The target is a putative Fis-like DNA-binding protein from Gammaproteobacteria, possibly a single domain of it: MKHPVTTGQESSAETQTLRDSVELAMNNYFEHLDGQDVNEVYQMVMSEVEAPLLEVVMRYTRDNQTKASQVLGLNRGTLRKKLKQYGLL

The starting design is a minibinder of 68 residues: SKKELKKILLRLNFEEQALKGEAQELSALIAKSGGEKADEYRKTKKIVEEQIAASQKAQEKTTKEIHQ

Predicted starting complex, target first:
């Protein structure tokens, strides 16, 4: 007997947006935790998005940190700190 | 550790949503296509649906371990 593949949300003919995906994923995540203690959720979620974003932008700018900071809208110090945080330096 | 398990559970939830997005896109392609091309999309969609089920099963296992 197979489990149906459902999101618990109304099925739609439109493509699911990134915002919808994040909301659905996080709602399901907290439901699974069911009161279990959790911290650092901000960093856990942001790292799933921020690390690949930085990788792509650094590749796009051919590792030019000045250009990458301009593309991202971050000052260079902040960019360098984040690159170190994710092991991209 | 439970911290690492909670990170795995988070990643699996994002993975499931990405796979569901792929399945939705394949459904649209099937509706616009015919013949052999539509059959190729259906085969791919079935694989994606199996991956969704695998992700959900992994989420259940991870959740059980977190609650131990």
């Amino acid at each position: 007997m197979k489990h149906p593949v459902t999101t618990g949300q109304e099925s739609s003919a439109e493509t699911q947006t990134l915002r919808d995906s994040v909301e659905l994923a996080m709602n399901n995540y907290f439901e699974h935790l069911d009161g279990q203690d959790v911290n650092e959720v901000y960093q856990m979620v942001m790292s799933e998005v921020e690390a690949p974003l930085l990788e792509v932008v650094m590749r796009y700018t051919r590792d030019n940190q000045t250009k990458a900071s301009q593309v991202l809208g971050l000052n260079r110090g902040t960019l360098r700190k984040k690159l170190k945080q994710y092991g991209l330096l | 550790s439970k911290k690492e398990l909670k990170k795995i559970l988070l990643r699996l939830n994002f993975e499931e949503q990405a796979l569901k997005g792929e399945a939705q896109e394949l459904s649209a392609l099937i509706a616009k296509s015919g013949g052999e091309k539509a059959d190729e999309y259906r085969k791919t969609k079935k694989i994606v649906e199996e991956q969704i089920a695998a992700s959900q099963k992994a989420q259940e296992k991870t959740t059980k371990e977190i609650h131990q």

The site is largely helical. The target offers nonpolar surface at Val22, Ala25, Tyr29, Leu33 and Met44, along with polar residues such as Ser21, Asn28, His32 and Glu48 and a loop carrying Gln36, Asp37 and Glu40. The binder lays its first helix across this surface, while the end of its second helix meets target His32 and Gln36. All structures and outcomes here are computed by structure prediction, and no binding has been measured.

Each candidate is compared with the parent sequence, meaning the best design so far. Replacements are always in the binder, as are residues not marked as the target's.

The first candidate combines K7Y and Q17N, and its predicted affinity turns out lower. Lys7 rests against target Met44; Tyr7 keeps that contact and adds a hydrogen bond to target Glu48. Gln17 hydrogen-bonds to target Gln16 and lies against target Ser21, Leu24 and Ala25, whereas the shorter Asn17 only grazes the latter group. Asn13 and Gln59 also lose their hydrogen bonds to target Asn28, although the second helix gains some to target His32. The losses may outweigh the gains, and the starting design remains the parent sequence.

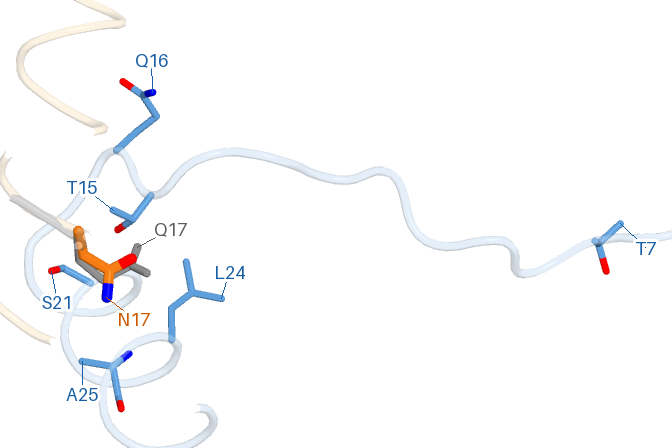
Q17N near target Gln16, Ser21, Leu24 and Ala25, with the old side chain gray, the new one orange and target residues blue. Throughout, dashed lines are the polar contacts of just the one model drawn; the discussion ignores those that don't recur across predictions.

Next, K7Y is paired with N13L, and this variant is predicted to be a stronger binder than the parent sequence. Tyr7 again reaches target Glu48. Asn13 sits against target Ala25, Asn28 and Tyr29, hydrogen-bonding to Asn28. Leucine gives up that bond but covers the same residues and extends to target His32. A nonpolar side chain plausibly suits a patch formed partly by a methyl group and an aromatic ring, though neither replacement is tested alone. Both are carried forward.

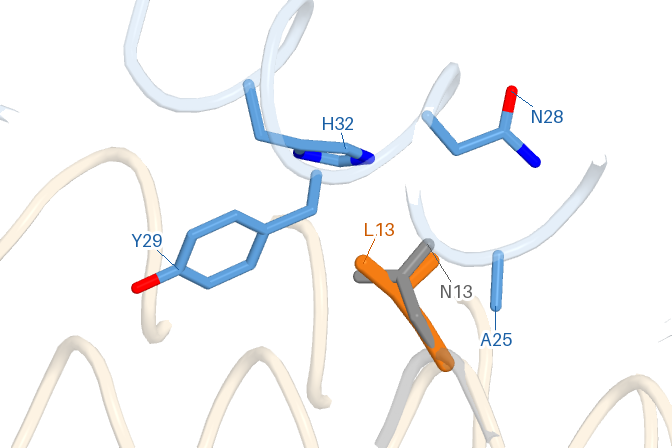
N13L beside target Ala25, Asn28, Tyr29 and His32.

In this model, K6F with F14Y appears to leave the binder much worse at binding the target. In the parent sequence, Lys6 touches target Leu33 and hydrogen-bonds with target Tyr29 and the backbone of target Asp37, while Phe14 lies on target Val22, Ala25 and Glu48. The variant cannot be placed reliably, so its contacts are unknown. Phenylalanine has no amino group to offer the loop, and tyrosine brings a hydroxyl to a largely nonpolar spot; either could be responsible.

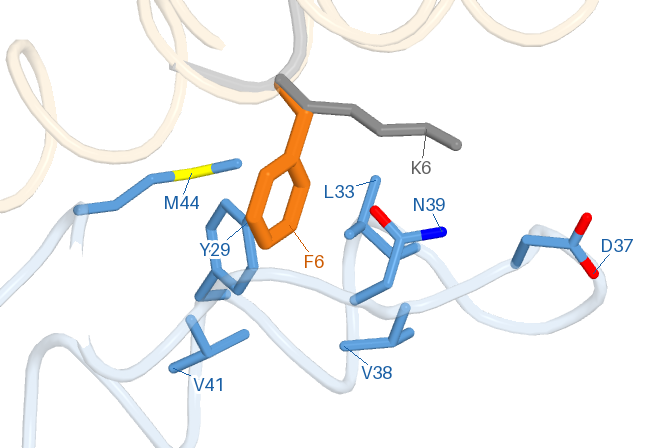
K6F, with the variant laid onto the earlier design's pose, near target Tyr29, Leu33, Asp37 and Met44.

Following K6H and H67R, computed affinity is lower. His6 hydrogen-bonds to target Tyr29 and still touches target Leu33, but the bond to the backbone of target Asp37 is gone, perhaps because histidine lacks lysine's reach. Arg67 keeps the bond that His67 makes to the backbone of target His32, yet no longer rests on target Gln36. Both replacements thus give up contact with the loop, and neither is kept.

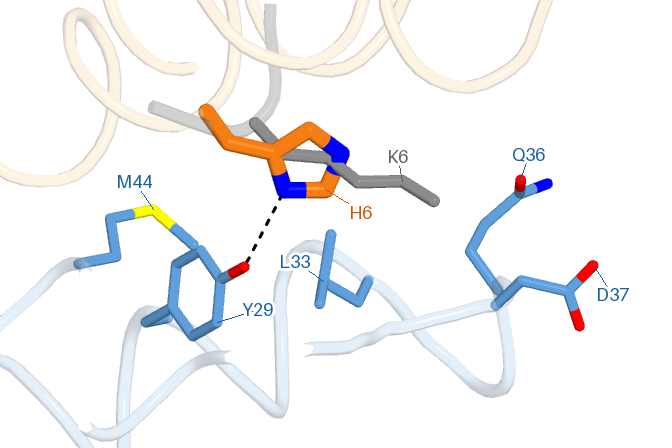
K6H with target Tyr29, Leu33, Gln36 and Asp37.

Against the parent sequence, the F14K and I66K variant is expected to be a far weaker binder. The binder adopts a different pose. Lys14 leaves the patch around target Val22 and Ala25 and forms a salt bridge with target Asp63, while Lys66 has no lasting contact where Ile66 lay on target Leu33 and Gln36. Burying a charge is costly, which may explain why the original arrangement is abandoned.

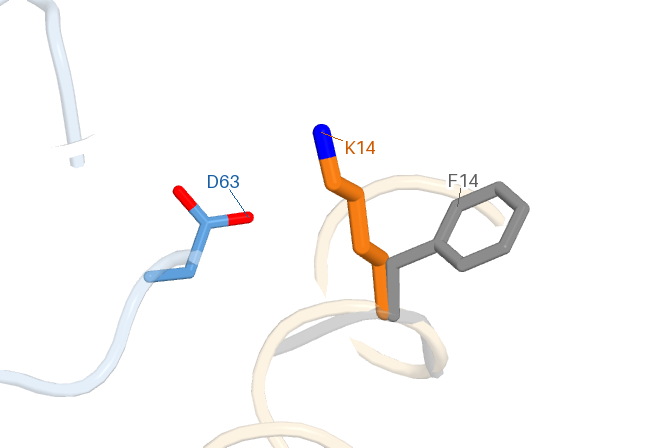
F14K and target Asp63, with the old binder laid onto the new pose.

F14I on its own appears, in the model, to make the binder worse at binding the target. Isoleucine still touches target Glu48 but loses target Val22 and Ala25. Since it is hydrophobic too, the likely lesson concerns shape: a shorter side chain that branches near the backbone cannot cover what the flat ring covers. Phe14 stays.

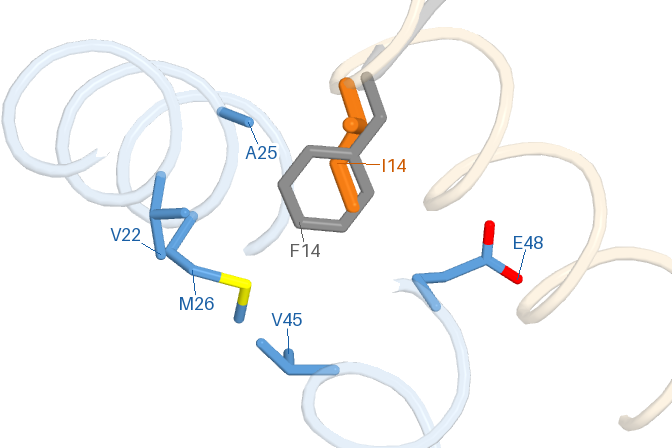
F14I among target Val22, Ala25 and Glu48.

Predicted affinity after L10V turns out higher. Leu10 contacts target Met26, Tyr29, Met44 and Val45, and valine retains only Tyr29 and Met44. Lys6 now also leans on target Met44, while Tyr7 loses its hold on target Glu48. The smaller side chain may let the helix settle more comfortably, but the contacts alone do not explain the gain. Val10 joins the parent sequence.

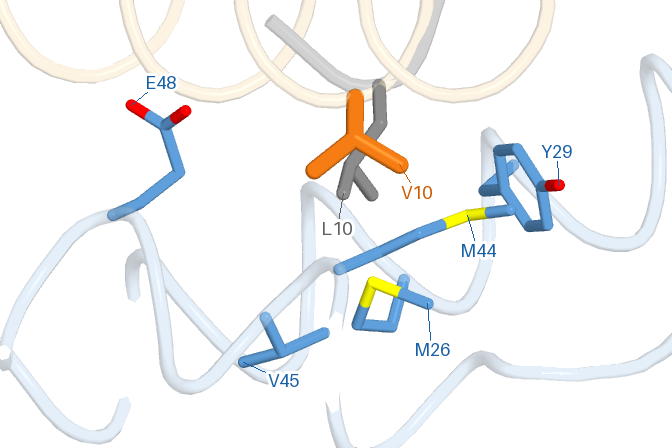
L10V with target Met26, Tyr29, Met44 and Val45.

The candidate carrying Q17N and E22Q is predicted to bind more strongly than the parent sequence. Asn17 gives up glutamine's contacts with target Gln16 and Leu24, and instead hydrogen-bonds to both the side chain and the backbone of target Ser21. Position 22 makes no lasting contact as glutamate or glutamine, though the replacement removes a negative charge. Q17N made no such bonds in the first candidate, so its value may depend on its surroundings, which now include Val10 and Leu13. Both replacements are carried forward, with the credit unresolved.

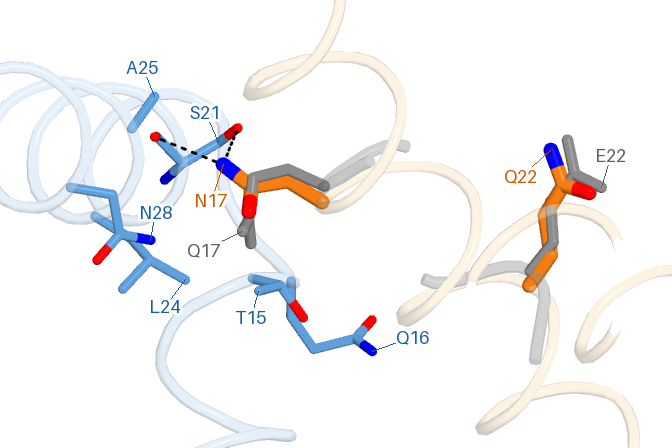
Q17N and E22Q, with target Gln16, Ser21, Leu24 and Ala25.

In this model, I8T with S55N seems to leave the binder no better or worse at binding the target. Neither position engages the target before or after. Gln59 gains a hydrogen bond to target His32 without evident benefit, and the parent sequence stands.

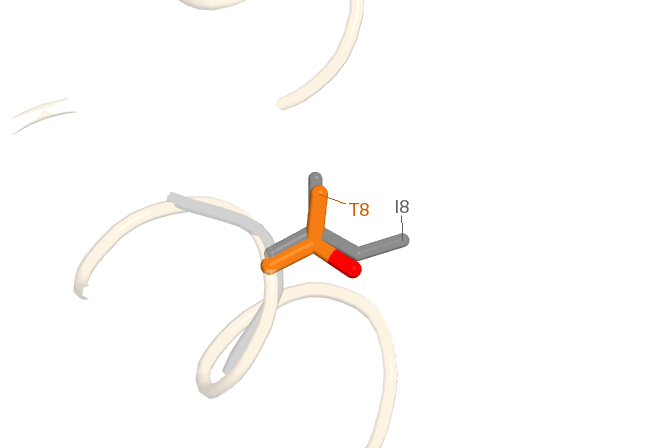
I8T, with no target residue close enough to be drawn.

With Q51E and S55N, expected affinity is about unchanged. Both lie on the second helix, out of contact with the target, so the added charge has no direct partner. The bond from Gln59 to target His32 appears again, and neither replacement is kept.

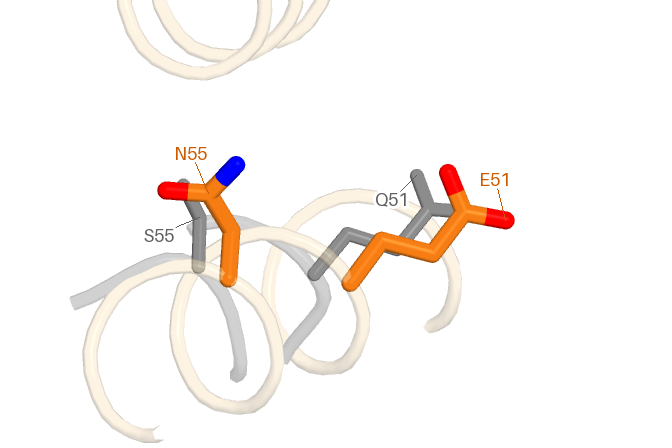
Q51E and S55N, with no target residue near enough to show.

The Y41F variant is predicted to be about as good a binder as the parent sequence. It removes a hydroxyl from a ring on the second helix that has no steady contact with the target in either form. Tyr41 stays.

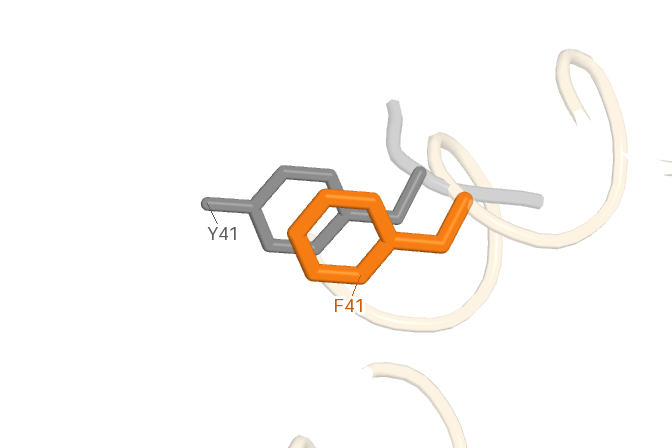
Y41F, with no target residue in drawing range.

A31K together with S55N makes little difference to modelled binding. Position 31, on the first helix, stays clear of the target even as a long, charged lysine. The Gln59 bond to target His32 once more accompanies Asn55, and the parent sequence is unchanged.

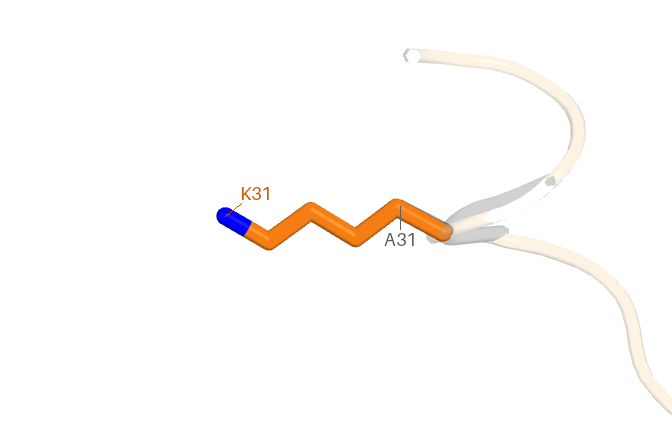
A31K, with the old binder laid onto the new pose and no target residue close enough to be drawn.

Computed affinity following D39E and S55N also comes out much the same. Glutamate lengthens an acidic side chain on the second helix without finding a partner on the target. The recurring bond between Gln59 and target His32 seems to be worth little, and the candidate is set aside.

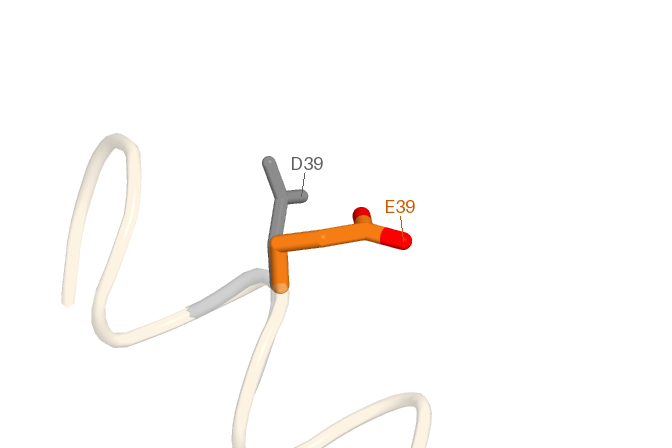
D39E, with no target residue near enough to show.

Compared with the parent sequence, the L9Y variant is expected to be the weaker binder. Leu9 lies on target Tyr29 and His32. Tyrosine keeps both, reaches target Leu33 and hydrogen-bonds to His32. However, Thr63 loses its own bond to target His32, Lys2 its bond to target Gln36, and Lys6 its packing against target Tyr29. The larger ring appears to gain contacts at its neighbors' expense, so Leu9 stays.

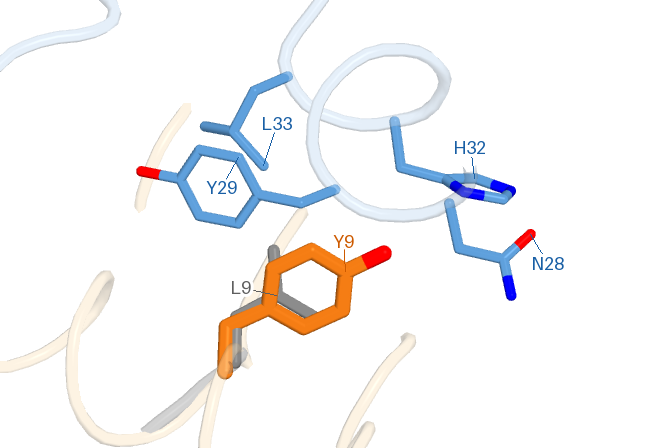
L9Y beside target Tyr29, His32 and Leu33.

In the model, E25Y with A53E leaves the binder roughly as good at binding the target as before. The first helix loses an acid and the second gains one, but neither position makes lasting contact with the target. Neither replacement is adopted.

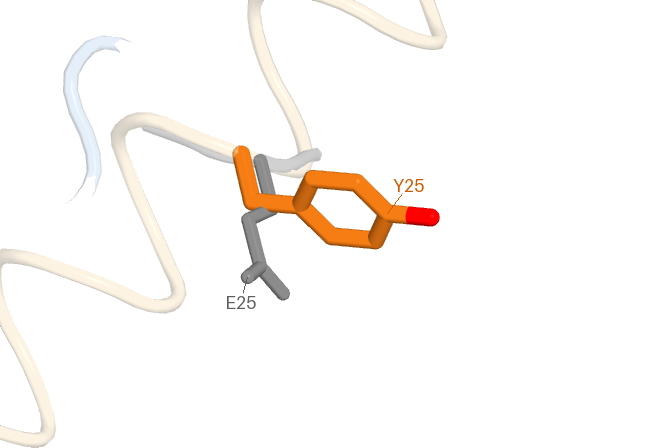
E25Y, with no target residue in drawing range.

Predicted affinity following F14V turns out far lower. Where the ring spans target Val22, Ala25 and Glu48, valine merely brushes target Ser21 and Ala25, and Lys6 also loses target Met44. Together with F14I, this suggests that position 14 needs a large side chain to fill its space. Phe14 is retained.

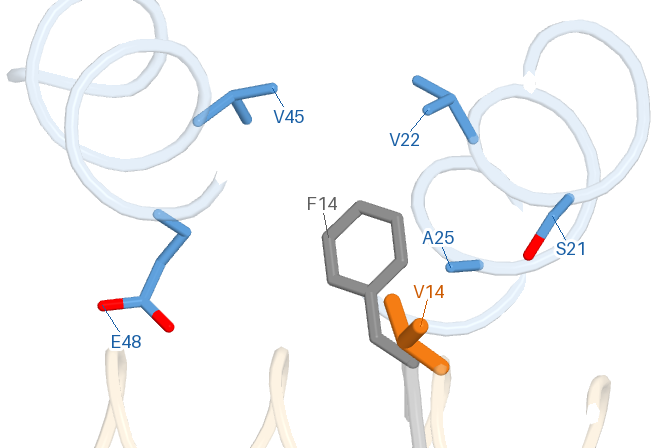
F14V with target Ser21, Val22, Ala25 and Glu48.

The variant with K6R and Q59H is predicted to be a much weaker binder than the parent sequence. Lys6 rests on target Tyr29 and Met44 while bonding to the backbone of target Asp37, and Gln59 only grazes target His32. No trustworthy pose emerges for the variant. Arginine keeps the charge, but its broad guanidinium group may fit poorly here; an effect of His59 cannot be excluded.

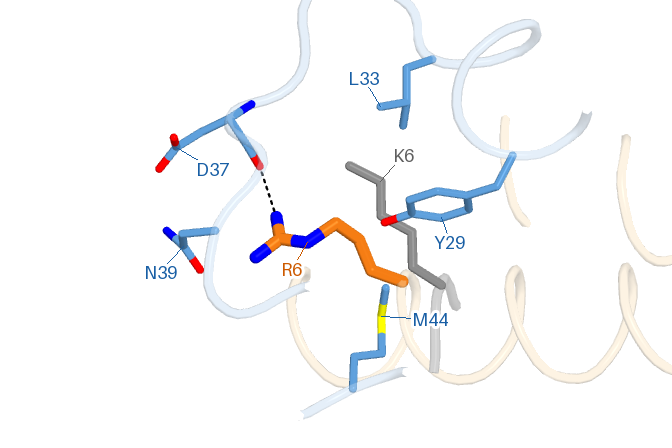
K6R near target Tyr29, Leu33, Asp37 and Met44.

In this model, Y7H with V10A appears to leave the binder far worse at binding the target. His7 keeps tyrosine's contact with target Met44 and adds a hydrogen bond to target Glu48. Ala10 still touches target Tyr29 and Met44, but Lys6 loses target Met44 and Thr63 loses its bond to target His32. Alanine may underfill a space that valine fits, although these modest contact changes do not fully account for so large a drop. The candidate is rejected.

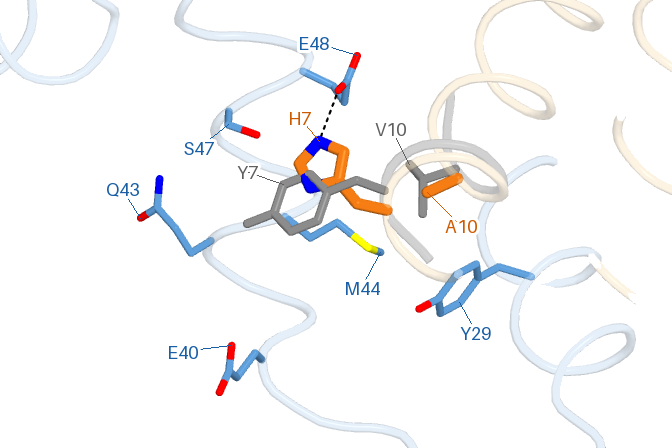
Y7H and V10A with target Tyr29, Met44 and Glu48.

The best design overall carries K7Y, L10V, N13L, Q17N and E22Q. It has a confidently modelled interface and is predicted to bind far better than the starting design.

Its sequence is: SKKELKYILVRLLFEENALKGQAQELSALIAKSGGEKADEYRKTKKIVEEQIAASQKAQEKTTKEIHQ

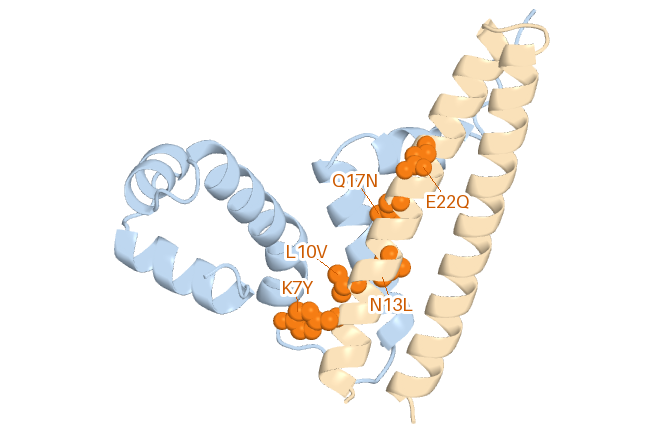
The whole final complex, with the target pale blue, the binder pale orange and side chains that differ from the start as orange spheres.

For this target, the predictions favor a closely fitted nonpolar stripe along the binder's first helix. Position 14 does best with phenylalanine over target Val22 and Ala25, and position 10 with valine against target Tyr29 and Met44. Leucines at 9 and 13 flank target Tyr29, and Tyr7 lies on target Met44, though the case for Leu13 and Tyr7 rests on paired replacements.

Around the stripe, the favored design has polar side chains of suitable reach: Lys6 to the backbone of target Asp37, Asn17 to target Ser21, and Lys3 and Arg11 in salt bridges with target Glu40 and Glu48. On the second helix, Thr63, Ile66 and His67 hold the region of target His32, Leu33 and Gln36.

The predictions argue against smaller branched side chains at position 14 and tyrosine at 9. Less directly, they argue against replacing Lys6, putting lysine at 14 or 66, and shrinking position 10 to alanine. Changes confined to positions away from the interface make little predicted difference, and an extra hydrogen bond is not by itself a sign of a better design.